Interviewer: The target is a bacterial ferritin-like domain-containing protein: MANRYILQLTQLASAYRAAEARVVGAFFAVPRQKKEHLRWLKAQGFKEYSAIKPILDALTQLYPSIDNGIDRHEYTELTDKLADETKHARLVMDLVQEISGKKITPRDLTWLPQDRKLAKVRAAYSKSYAGLLHGSEKVTSREIRRKDETLERAAITLTEGGGGALYQVCSRLKKRGMDAKIAGVFEEILRDEMEHKDSGARLLASLIEDDTSFRRAAQIVCEISGQRLRMRNEQFGFPLSEAEMKSLDKRARQSVTGL

The starting minibinder is: NKEILELLRFLKDQAFNGGDPSDALFVSLQAILAIEEVVEDDDAKKAAKKLIDLAKEFDVTSSDDEKKAKKLLKEVKEAFDELEKLLQ

This is the structural model for those sequences.
């Protein structure tokens, strides 16, 4: 039973990552102008940059709870992620600066509407995590931590897998002109992402042991990944139609029996 | 083994019949890792580990190194086939 749940969740995640790759691939299927690249890169820079502060806040708030609320190895993993996100933000911003020929600061980055909507969807699921940090309810710290780990890891697995699809497609661009510069940056980012791939699915399997928990995790996965797919389409200037987007989302959902 | 084989066949179809293999292998890596963790047969586990290592190497191989990338993709496909055979 637990093995079936992890296998089905990873299949669902894979289908959504493939859908995101289709969106990015459609953008690059035709020649693009500098202006079109700057638009999606400024949005990507925002996503990398804006990931920094939440991790820093989490590290600050969780510091007193090392080995008494958060395992020291999990805390270390957060610091590694902080380092990666600051590096990735720099790499993307430097690329925007190189392509535009203008000095770039975080104020030049763009938070697009579908990405704002994605943040709202994620915030609905992160409420359990905030409750753990503040301890406002009479729930054991292990019980709270387990619930937050299930929800957050499900969302992270799918949403970061979606970002990984962008990195992969971009890293494979032909090494000519602007595409060479893009590929070089995203090859480096992809390499960093590959170093930390091992832990999410295994932990989910240990926490999801019945159909109710599985369906809840799968619903979260679909809701976040579906919104990520729409954010990705907007980021790249809507290379896919609404009908194509609905078809991709439906195909991904149907990849797993019992949803 | 039925659920594992079903997932493996889905991933192989997605990688080699669904478009660009480079996209599908990266998006499949988490699921391949899950297969390796749950498979109990020692030969199948070893084959899954080989598939993981090849997929990781393919995913970080530069597109400029076309000869290496094509060789790795062929090896990945062979590793999928070997693992599938062991799970039947």

Designer: All structures and binding effects here are computed estimates that await experimental testing.

Interviewer: Would the L11A variant, in the binder's first helix, be a stronger or weaker candidate?

Designer: Neither; it is predicted to be equivalent, so the starting design remains the incumbent. Leucine only grazes target S14, and alanine makes no steady contact. Binder V27's backbone hydrogen bond to target S14 also goes, at no evident cost.

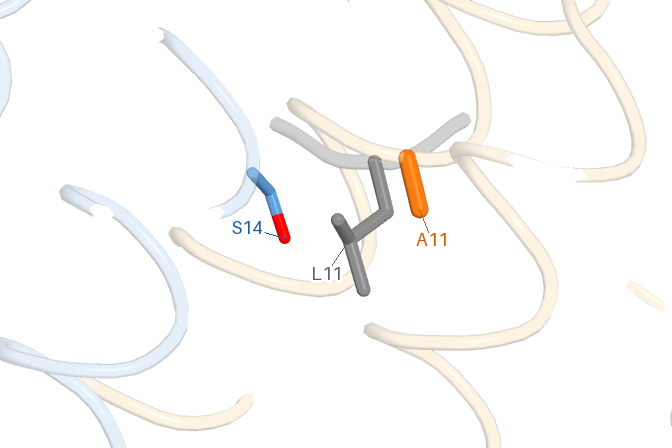
L11A beside target S14, with the old side chain gray, the new one orange and target residues blue. Throughout, dashed lines are the polar contacts of just the one model drawn; only those that persist from model to model count as bonds in the text.

Interviewer: Does I4L/A31I weaken the interaction?

Designer: No, the modelled interaction is essentially unaffected, and the incumbent stays. Either side chain at binder position 4 just brushes target L7. In helix 2, isoleucine reaches target T10, Q11 and S14, where alanine hardly met T10. Losses elsewhere, including binder S22's backbone hydrogen bond to target Q168, may offset that packing.

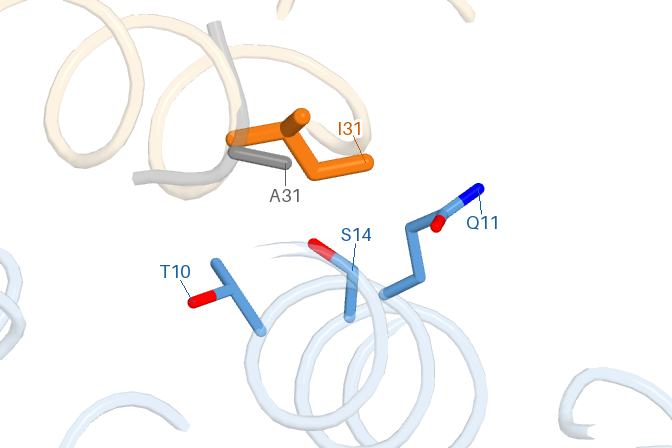
A31I with target T10, Q11 and S14.

Interviewer: Can E37I out-bind the incumbent?

Designer: Yes, by a large predicted margin, and it takes over. The helix 2 glutamate scarcely reaches target R202, whereas isoleucine rests against both A201 and R202. Alanine's methyl group and arginine's hydrocarbon stem plausibly suit a nonpolar partner. The binder also shifts, with its D23 gaining a hydrogen bond to target Q168, so the benefit may extend beyond this site.

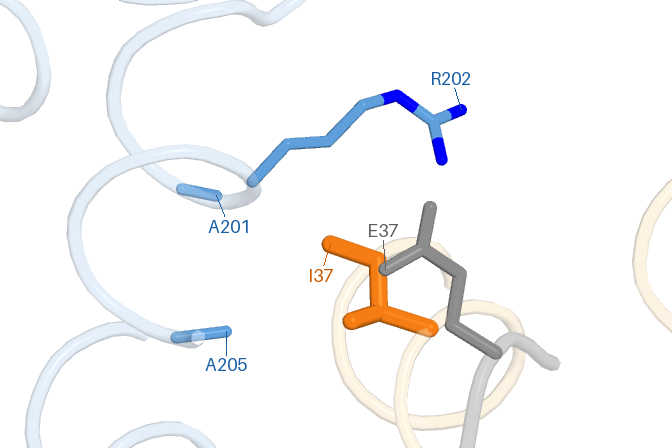
E37I with target A201, R202 and A205.

Interviewer: Suppose I37F comes next. What happens to binding?

Designer: Predicted binding decreases, so isoleucine stays. Phenylalanine keeps the same partners and adds target A205, but binder A34 loses target I6 and L7, and binder E36 loses its salt bridge to target R202. The ring may prop the helix away from the surface.

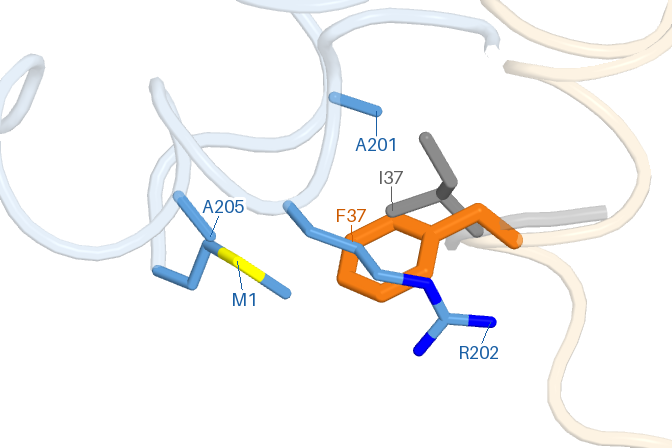
I37F with target A201, R202 and A205.

Interviewer: With L7V/A31S, should we expect the binder to improve?

Designer: Yes, improvement is expected, and both mutations carry forward. In helix 1, the shorter valine loosens contact with target L7 and Q11. In helix 2, serine turns alanine's glancing contact with target S14 into a hydrogen bond. Pairing two small polar side chains is a plausible explanation, but neither mutation appears alone.

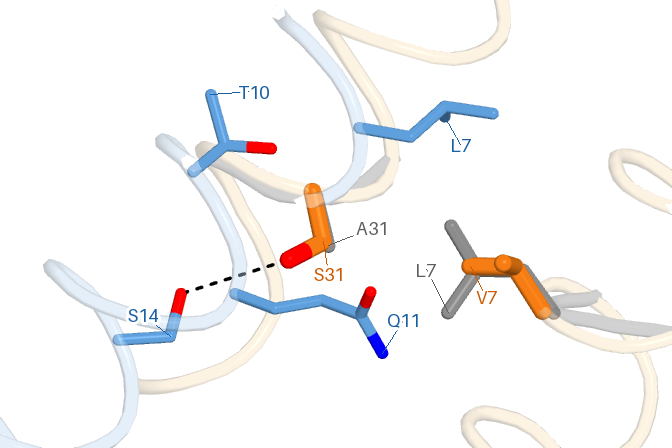
L7V/A31S with target L7, T10, Q11 and S14.

Interviewer: Is E3D an upgrade over the incumbent?

Designer: No, it's a predicted sideways move, so E3 stays. This helix 1 glutamate forms a salt bridge with target R4, while the shorter aspartate only skims R4 and L7. The bridge seems to contribute little.

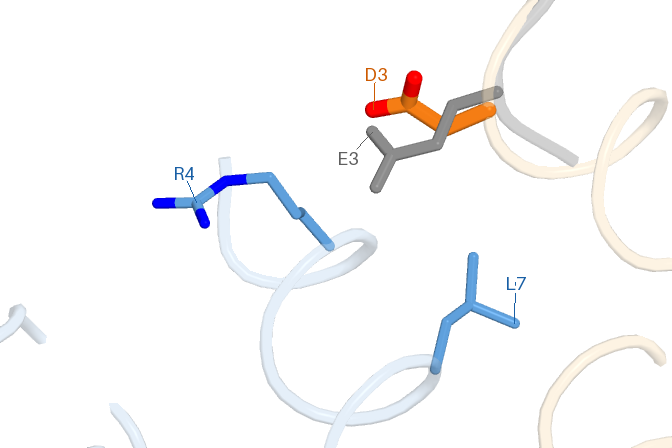
E3D with target R4 and L7.

Interviewer: Would L33E make a stronger or weaker candidate?

Designer: Stronger, the prediction says, and it becomes the incumbent. The helix 2 leucine lies against target D198, whereas glutamate hydrogen-bonds to S199 in a target loop. This polar patch probably suits a hydrogen-bond acceptor better than a hydrocarbon.

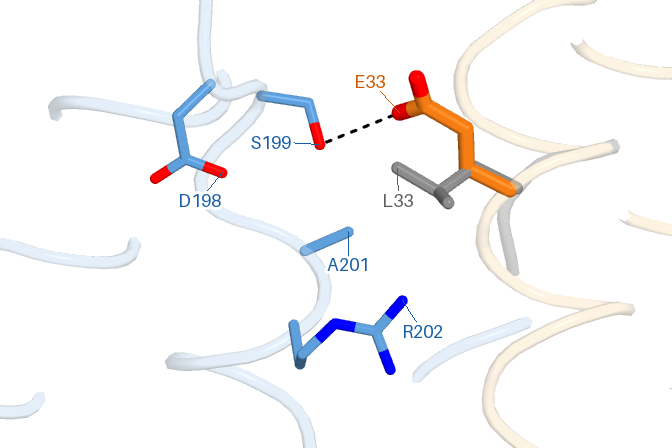
L33E with target D198, S199, A201 and R202.

Interviewer: Does I4L/D64W weaken the interaction?

Designer: Yes, it weakens the modelled interaction, and neither mutation is kept. Binder L4 sits more fully against target L7 than isoleucine does. In the binder's loop, tryptophan replaces aspartate's salt bridge to target K175 with simple packing. Losing that charge pair is the likelier cause, though the mutations aren't separated.

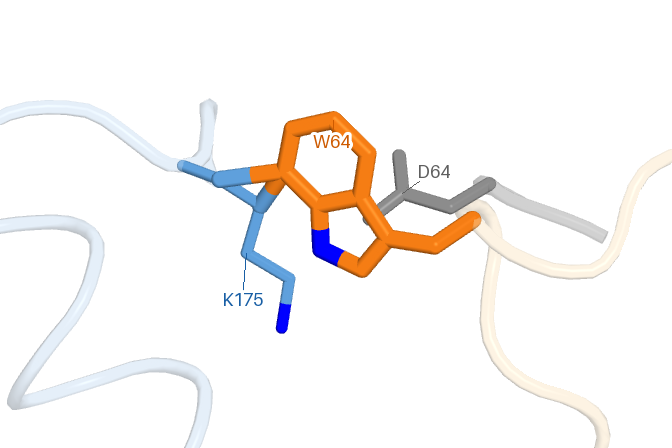
D64W with target K175.

Interviewer: Can I37M out-bind the incumbent?

Designer: No, it is predicted to fall short and is dropped. Methionine still meets target A201 and R202, but binder E33 loses its hydrogen bond to target S199, and binder Q30 and A34 lose packing. A flexible, unbranched chain may seat the helix less well than isoleucine.

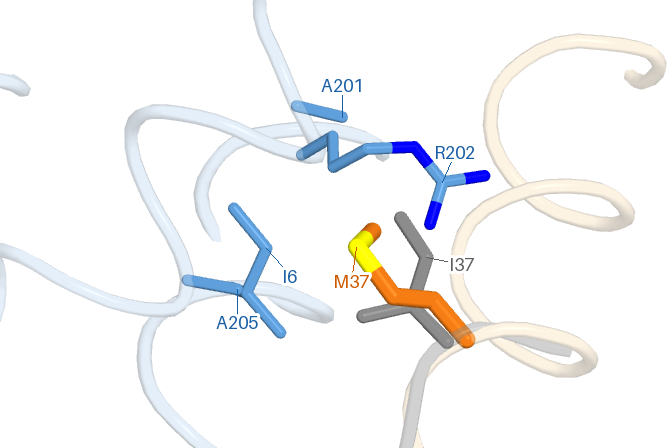
I37M with target I6, A201, R202 and A205.

Interviewer: What happens to binding with L29D/E36W?

Designer: Computed binding decreases, so the incumbent holds. Both sit in helix 2. Aspartate trades leucine's contact with target M194 for salt bridges to target R17 and K197. Tryptophan gives up glutamate's bridge to target R202 and hardly touches it, although binder E33 picks up a bridge there. The new charge pairs may not repay the lost contacts, but neither mutation can be blamed alone.

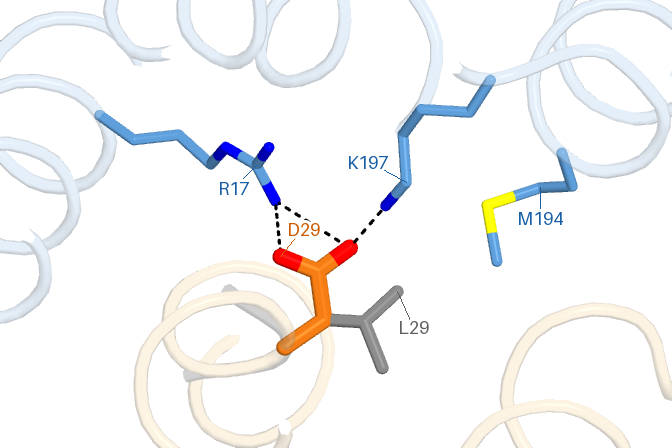
L29D with target R17, M194 and K197.

Interviewer: If we introduce I37Y, should we expect improvement?

Designer: No, expect a decline; I37 remains. Tyrosine keeps target R202 but swaps A201 for A205, while binder Q30 and A34 lose contacts with target T10, I6 and L7. As with phenylalanine, the ring may be too bulky for the helix to settle.

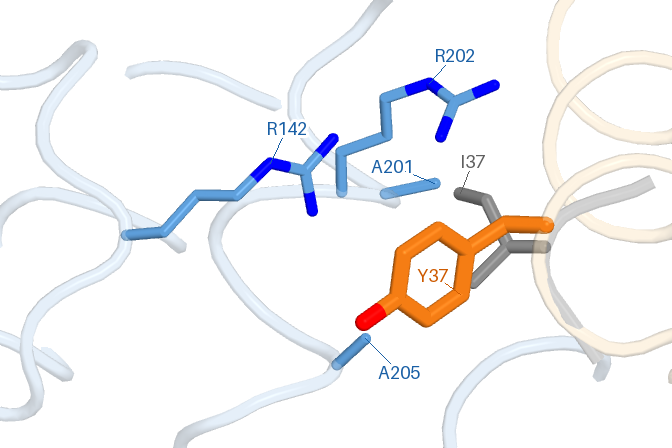
I37Y with target A201, R202 and A205.

Interviewer: Is V27F/A34Y an upgrade?

Designer: No, it's a large predicted downgrade and is discarded. Both enlarge helix 2 side chains. Valine lies against target S14 and A18, while phenylalanine covers R17, A18 and A21. Alanine nestles against target I6, L7 and T10, while tyrosine leaves T10 and hydrogen-bonds to N3. Binder F26 and Q30 lose their hydrogen bonds to target R17 and L158, respectively, suggesting that one or both rings disrupt a close fit.

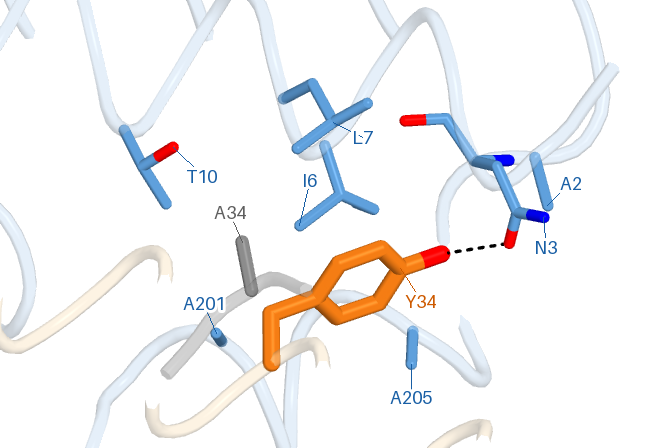
A34Y with target N3, I6, L7, T10 and A201.

Interviewer: Would D23L be a stronger or weaker candidate?

Designer: Stronger, as modelled, and it is the new incumbent. The helix 2 aspartate hydrogen-bonds to target Q168, whereas leucine lies against both A21 and Q168. Binder S22 now supplies a hydrogen bond to that glutamine, so the design seems to gain nonpolar contact while keeping the polar group satisfied.

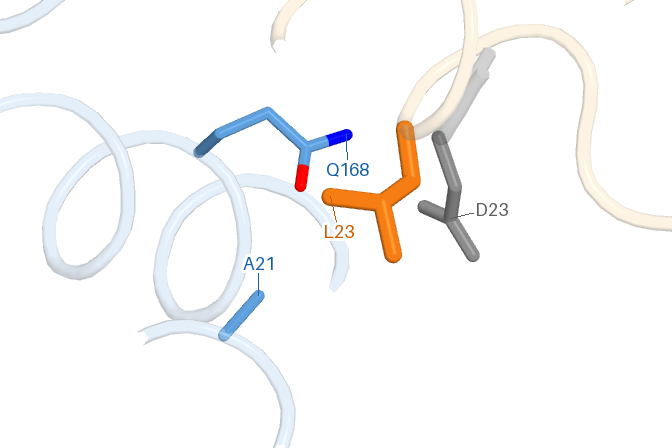
D23L with target A21 and Q168.

Interviewer: Does K56V weaken the interaction?

Designer: No, predicted binding is essentially unchanged, so K56 stays. In helix 3, valine rests on target M194, which lysine only brushes. The contacts don't explain why this nonpolar match brings no gain.

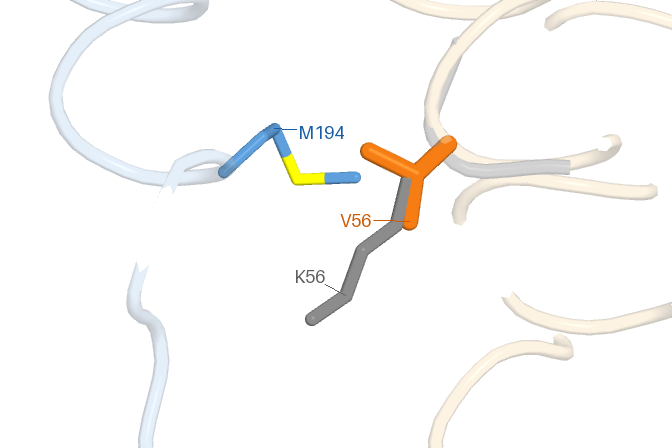
K56V with target M194.

Interviewer: Can S62D out-bind the incumbent?

Designer: No, the prediction is a tie, and the incumbent stands. This loop serine makes only faint contact with target R172, K175 and E187. Aspartate forms a salt bridge with target K175 but sits near the negatively charged E187, so attraction and repulsion may cancel.

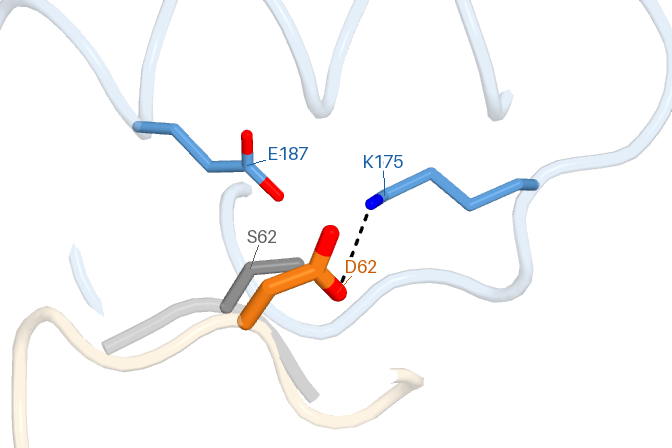
S62D with target K175 and E187.

Interviewer: Which design comes out best overall?

Designer: The L7V/D23L/A31S/L33E/E37I variant, which has a confidently modelled interface and is predicted to bind far better than the start.

Its sequence is: NKEILEVLRFLKDQAFNGGDPSLALFVSLQSIEAIEIVVEDDDAKKAAKKLIDLAKEFDVTSSDDEKKAKKLLKEVKEAFDELEKLLQ

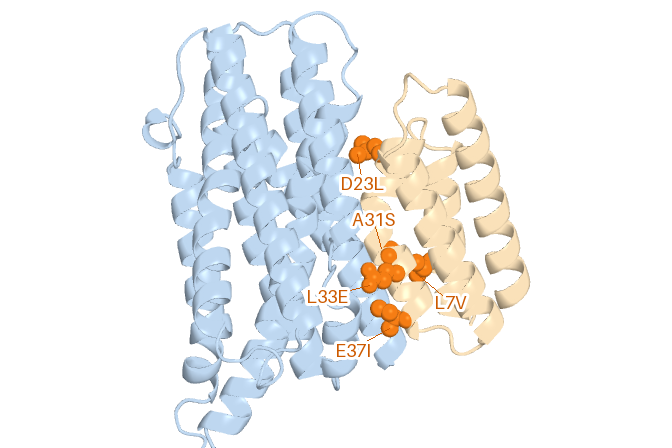
The whole final complex, with the target pale blue, the binder pale orange and side chains that differ from the start as orange spheres.

Interviewer: What does this target want from a binder?

Designer: The predictions favor a closely seated helix 2. The clearest preference is at binder position 37, where compact, branched isoleucine against target A201 and R202 outranks glutamate, methionine, phenylalanine and tyrosine. They also favor leucine at 23 beside target A21, and glutamate at 33 to hydrogen-bond with target S199. Serine at 31, facing target S14, is favored in combination with valine at 7.

In the modelled interface, binder F26, V27, L29, A34 and V60 supply nonpolar packing, and Q30 hydrogen-bonds to the backbone of target L158. The binder's backbone at 58, 59 and 61 holds target R172, while its acidic E36 and D64 pair with target R202 and K175.

The predictions argue against rings or a long, flexible chain at binder position 37. With the caution that these come as pairs, they also disfavor aromatics at 27 and 34 together, and the variants that put tryptophan in place of E36 or D64. An added contact seems most useful when the rest of the helix can keep its fit.